Nanobody mutations at the surface of a CYTH domain-containing protein

Target, a CYTH domain-containing protein from Oscillospiraceae (possibly a single domain of it): MSNNNLEIERKYLIKMPDMEELRKTENYDWSEIEQVYVNDTMDGMFGRIRKRGENGVYKYYKTFKKDVTAVTRVEIESEISEKEYTDLKKHCREGFGVIEKTRHVFDYKGLTFELDIFPFWNDKAFLEAEVSSEDTEIPIPDFIEVIKEVTEDISYRNSALAVWVFENTDH

Starting nanobody (VHH): QVQLQESGGGLVQPGGSLRLSCAASGSTISFYALGWYRQPPGKQREWVATINKGGDEHYADSVKGRFAISRDNAKNTVYLQMNDLKPEDTAVYYCNARIGRPKSWGQGTQVTVSS

Backbone model:
């Protein structure tokens, strides 16, 4: 791989927000996401594939992520074909379930936020923001109630949720 | 990668109208939320309007009721109809396309509103 994309992300567990207020946010959009952990690795990075879109119009991606610190990671992503996605999904990583979610994206006070809603939670969601430093205070819209910051809590990683899905659904 | 090219800017009198177009190539706009931003002289770029993949429209308060965003997926083009133009609408107008956090930007088109 010829490039590294360092990210500093802050992650919050939030109460399920008022969806009318969410839709009014600056530059709001949303997507359906299916995410599957796969056996591929690259330079020690964890492989996963992602289907993203809505209403029959989808793009497909393959992503590798490696944690550098508790809050900083390298992420490398490339677009793949629907056929390649389907083929890779046949060889999903053992012990990991398929994650389905809706991702709601918006801008607020110069930051882009991603708000993830999962079918297995009716009262809470995740909120993420990419920031320039670990110590940045994150402005959060008034209509969003933060339960706690979970940036460094490994039990709230997407991979941990995938393991939970595998353990709690039929195979 | 989606490429974006704006057109339709120019000089207009106060109270006049312009229609901006943003033609996309390299990808279909049906995958993207599309938006317009503007940069007034000597100021930072500011959000104007967005139309998401589902067709929902959102506007900055300063343009609500005067501007209309639309998309034509078949022509791979997004539009900004600007009515009742005011001197404070003078800016370089940029369109953008978003899928997740990454954004693609056009090169901009100048709109000047002056008597």

The site centred on target residues R23 to S31, which ran from a helix through a loop into a strand. Other strands contributed E54, V57, K59, Y61, V105 and D107, along with an acidic patch of E7, E9, E114, E128 and E130. Numbering is sequential along each chain and follows no antibody scheme.

All structures and outcomes here were computed, and none was measured at the bench. Each mutant was built on and compared with the reference, the best design up to that point.

1. I99E changed a CDR3 isoleucine that only grazed target K59 and Y61. The mutant ranked higher and became the reference. The glutamate hydrogen-bonded to Y61, while binder Y32 gained a hydrogen bond to target K59 and binder R101 a salt bridge to target E7. A carboxylate probably suited a lysine and a tyrosine hydroxyl better than a hydrocarbon had.

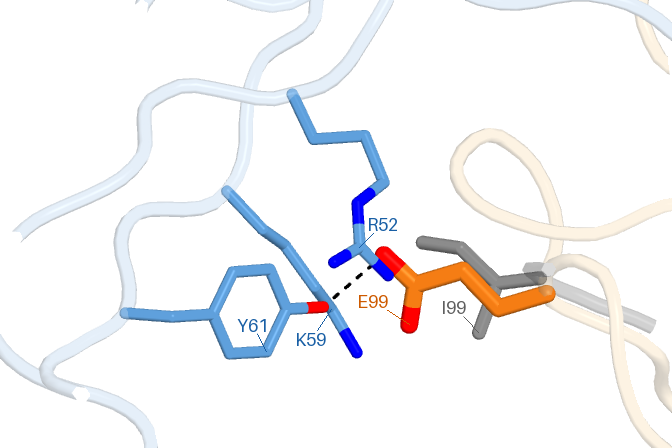
I99E is shown with target R52, K59 and Y61, with the old side chain gray, the new one orange and target residues blue. Dashes in these pictures mark polar contacts in a single prediction; only those that persist from model to model count as bonds in the text.

2. K53R replaced a CDR2 lysine that salt-bridged to target D29, lay against D29 and E54, and hydrogen-bonded to S31 and the W30 backbone. The result was a predicted loss. Arginine kept the salt bridge and the backbone bond but gave up the packing and the S31 bond, suggesting that shape mattered here as well as charge.

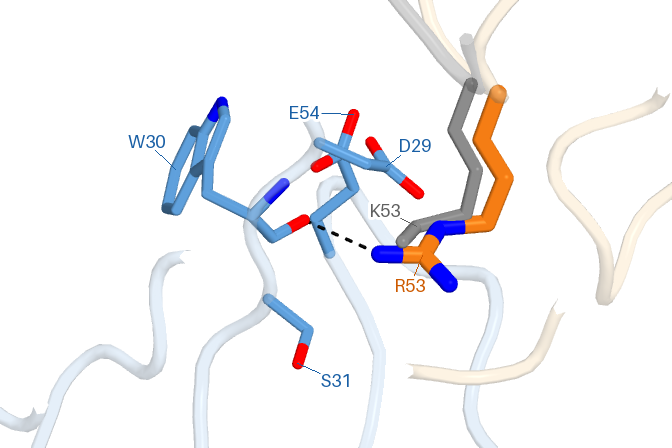
K53R is shown with target D29, W30, S31 and E54.

3. N52R altered a CDR2 asparagine that touched target D29 and hydrogen-bonded to the Y28 backbone. This was a better predicted binder, and the mutation was kept. Arginine lay along target Y28, D29 and W30 and salt-bridged to D29 and E54, and binder N96 gained a hydrogen bond to target N27. The long, positive side chain apparently supplied both packing and a match for the nearby acids.

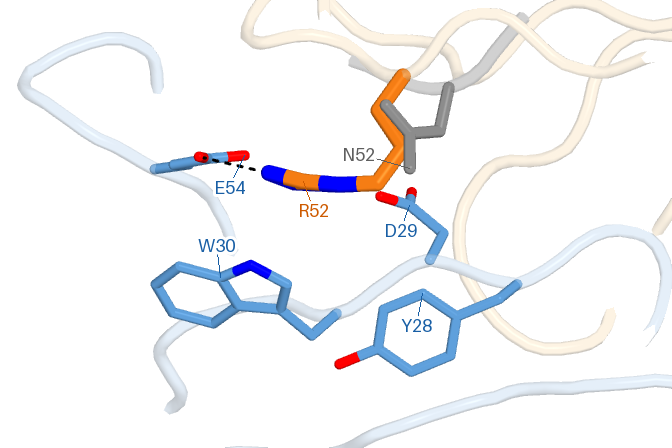
N52R is shown with target Y28, D29, W30 and E54.

4. G54K added a side chain to a CDR2 glycine that just brushed target E54. It ranked far lower. The lysine found no lasting partner, binder R52 lost its packing against target W30, and binder K53 lost its hydrogen bonds to target W30 and S31. The loop may have needed glycine's small size or flexibility to position those neighbours.

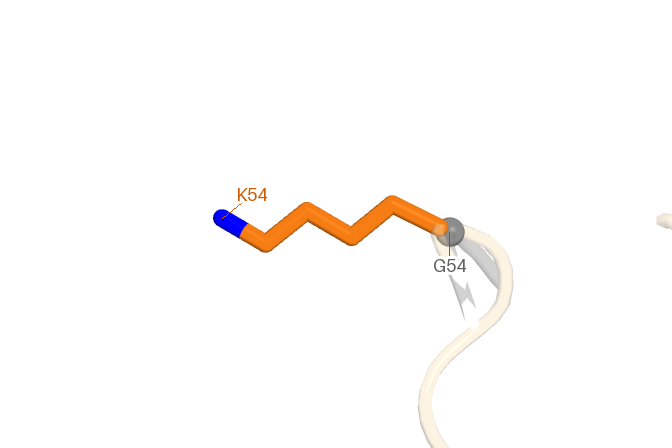
G54K is shown with the old binder laid onto the new pose, and no target residue is near enough to draw.

5. R52W exchanged the binder arginine spanning target Y28, D29, W30 and E54 for tryptophan. The predicted loss was large. The mutant could not be placed reliably on the target, so its contacts offered no explanation. A rigid, neutral ring cannot form salt bridges and may also have been too bulky.

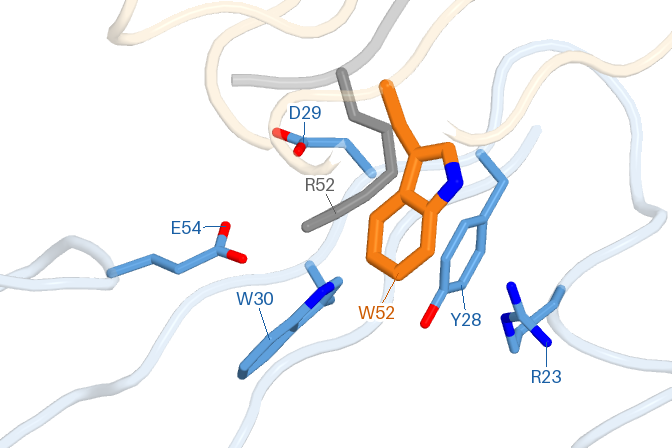
R52W is shown with target R23, Y28, D29, W30 and E54.

6. H58N replaced a CDR2 histidine that hydrogen-bonded to the backbone of target R23. It brought a predicted gain and was carried forward. Asparagine bonded to the backbone of R23, K24 and T25 and rested against K24, while binder framework residue Y37 gained a hydrogen bond to target E26. The compact amide, both donor and acceptor, seemed well matched to this exposed main chain.

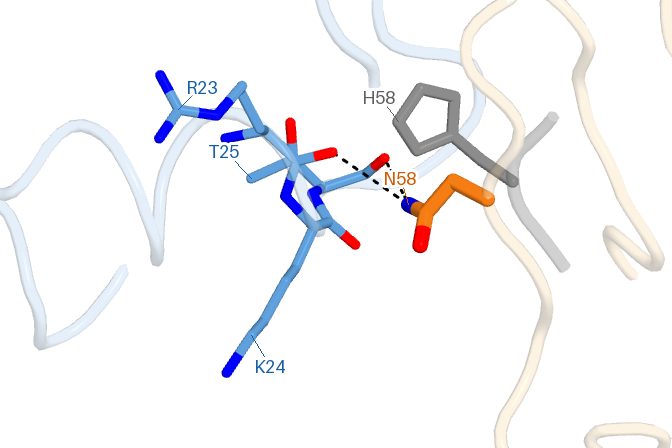
H58N is shown with target R23, K24 and T25.

7. R52D reversed the charge of the binder arginine paired with target D29 and E54. The mutant ranked lower. Aspartate scarcely reached target Y28, D29 and W30, and binder W47 lost its packing against target N27. It was probably both too short and unfavourably charged for this spot.

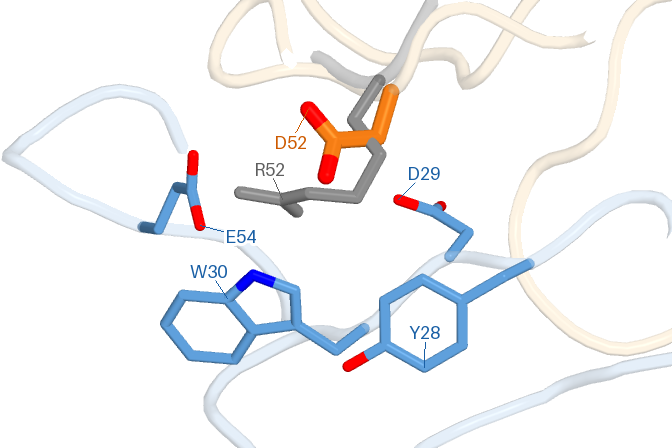
R52D is shown with target Y28, D29, W30 and E54.

8. N58M put methionine in place of the binder asparagine bonded to the target backbone from R23 to T25. It made a poorer predicted binder. Methionine leaned on target Y28 instead, and binder Y37 lost its bond to target E26. Nonpolar contact apparently could not make up for the hydrogen bonds.

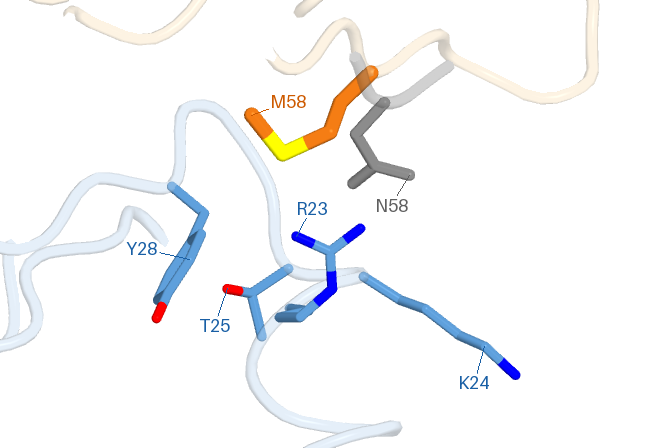
N58M is shown with target R23, K24, T25 and Y28.

9. G54E placed an acid at the binder glycine that skimmed target E54. A predicted loss followed. The new glutamate hydrogen-bonded to target N55 but pressed against the like charge of target E54, and binder Y37 and N58 lost contacts with target E26 and K24, respectively. Repulsion may have contributed, but lysine had fared worse still, pointing to a preference for glycine itself.

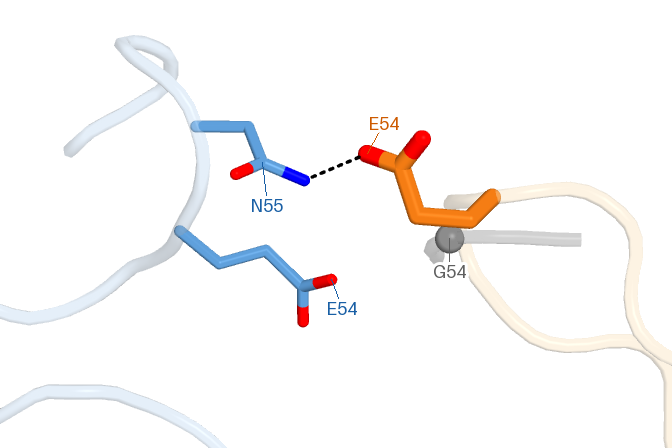
G54E is shown with target E54 and N55.

10. R98N shortened a CDR3 arginine that hydrogen-bonded to the target N27 backbone, lay on V105 and salt-bridged to D107. It ranked below the reference. Asparagine held on to N27 but reached neither V105 nor D107, the likely cost. Elsewhere, binder S27, E99 and K103 gained hydrogen bonds, while binder Y37, R52 and N58 lost contacts.

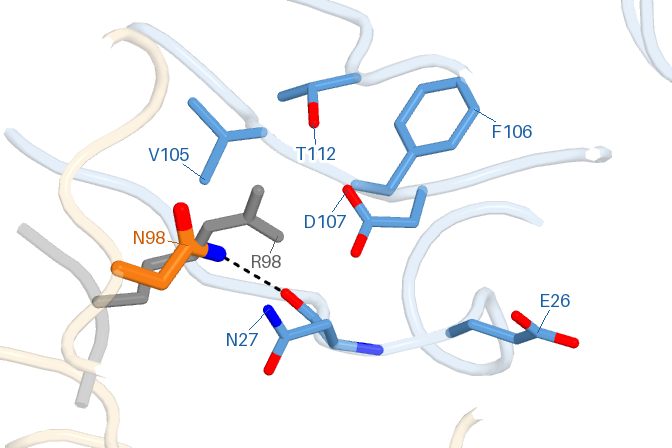
R98N is shown with target E26, N27, V105, F106, D107 and T112.

11. G100A added a methyl group to a CDR3 glycine in faint contact with target V105. This was a far poorer predicted binder. Alanine made no stable contact, and despite new contacts from binder S27 and R98, binder Y37 lost contacts with target E26 and N27, as did binder R52 with target W30. So large an effect suggested that the loop relied on a conformation or close fit available to glycine.

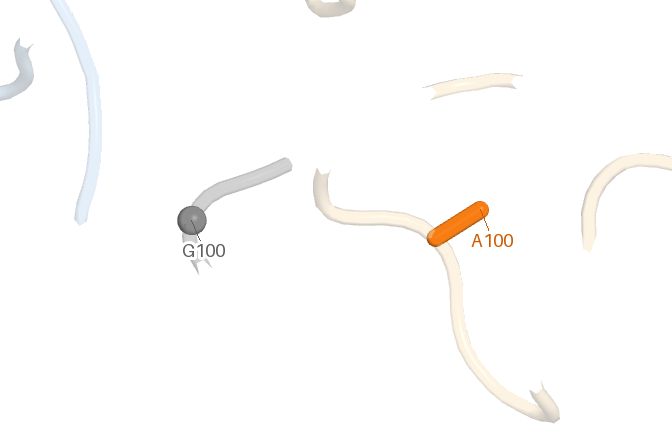
G100A is shown with the old binder laid onto the new pose, and no target residue is near enough to draw.

12. S27K changed a CDR1 serine that lightly touched target K59. The ranking was essentially unchanged, and the reference kept its serine. The new lysine made no persistent contact, and binder E99 lost its packing against K59. The position was probably too peripheral to matter much.

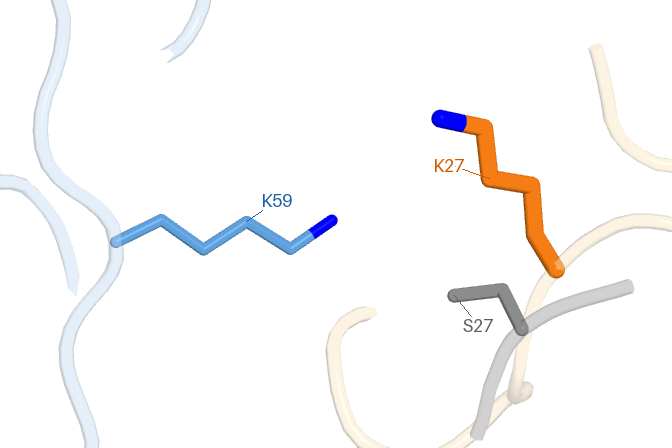
S27K is shown with target K59.

13. R98S substituted serine for the binder arginine that engaged target N27, V105 and D107. This mutant ranked lower. Serine only grazed N27, and although the binder E99 backbone gained a hydrogen bond to target R52, binder Y37 and N58 lost contacts with target E26 and K24. As with asparagine, the missing reach and charge seemed responsible.

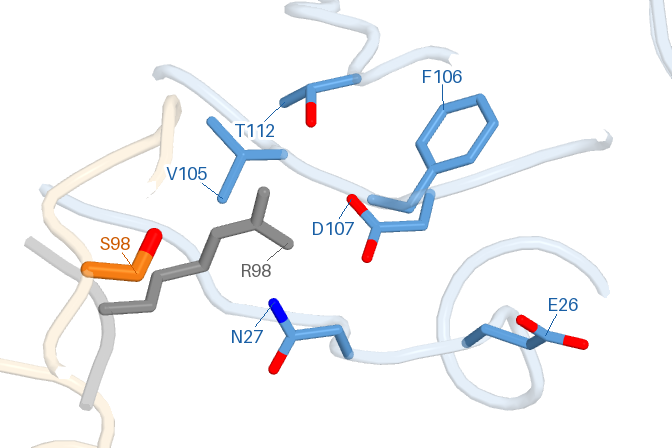
R98S is shown with target E26, N27, V105, F106, D107 and T112.

14. R98G removed that same side chain, which stretched from target N27 to V105 and D107. It gave a large predicted loss. Glycine held no steady contact, and although binder E99 formed a salt bridge to target R52, binder Y37 and R52 lost contacts along target E26 to Y28. Added loop flexibility may explain why glycine cost more than serine or asparagine.

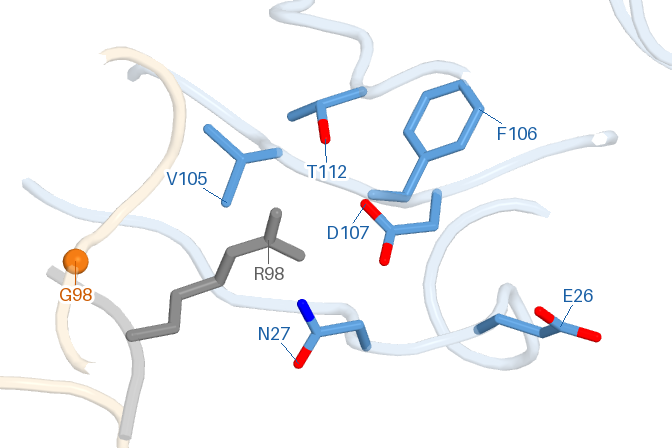
R98G is shown with target E26, N27, V105, F106, D107 and T112.

15. R101Y replaced a CDR3 arginine that salt-bridged to target E9, E114, E128 and E130 and sat against T112, E114 and E130. The mutant ranked far lower. Tyrosine preserved the packing but none of the salt bridges. Binder R98 gained a hydrogen bond to target T112, while binder Y37 and N58 lost contacts. The acidic patch appeared to need a positive charge as well as something to fill it.

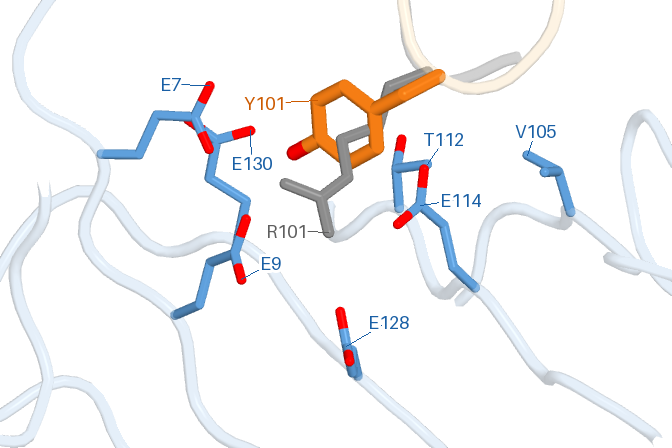
R101Y is shown with target E7, E9, V105, T112, E114, E128 and E130.

The best design was I99E+N52R+H58N, which ranked far higher than the starting nanobody and had a confidently predicted interface.

Final sequence: QVQLQESGGGLVQPGGSLRLSCAASGSTISFYALGWYRQPPGKQREWVATIRKGGDENYADSVKGRFAISRDNAKNTVYLQMNDLKPEDTAVYYCNAREGRPKSWGQGTQVTVSS

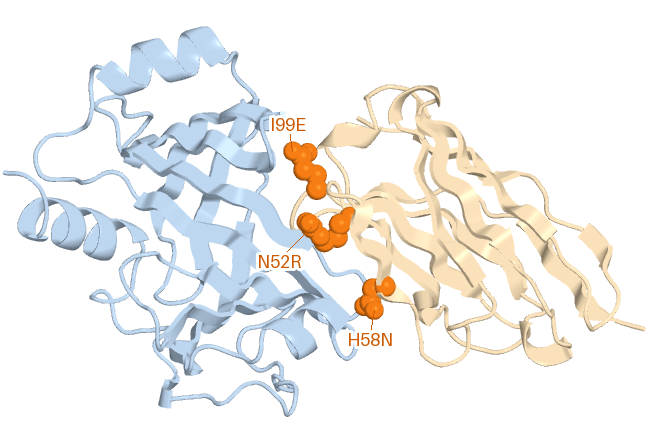
The final complex is shown with the target pale blue, the binder pale orange and the side chains of I99E+N52R+H58N as orange spheres.

Overall, the predictions favored long, positive side chains facing the target's acids: binder R101 in the glutamate patch, R98 at target D107, and R52 at target D29 and E54. At binder position 53, lysine was preferred to arginine. Other polar features called for their own partners, with binder E99 meeting target K59 and Y61, and the small amide of binder N58 meeting the backbone of target R23 to T25. Binder F31, A33, Y37, W47, T50, N96 and K103 completed the interface but were never varied.

The predictions argued against shortening or neutralizing the interface arginines, even in exchange for a large aromatic ring, and against trading the amide at binder position 58 for a nonpolar chain. They also favored keeping binder G54 and G100, which hardly touched the target yet tolerated none of the side chains tried.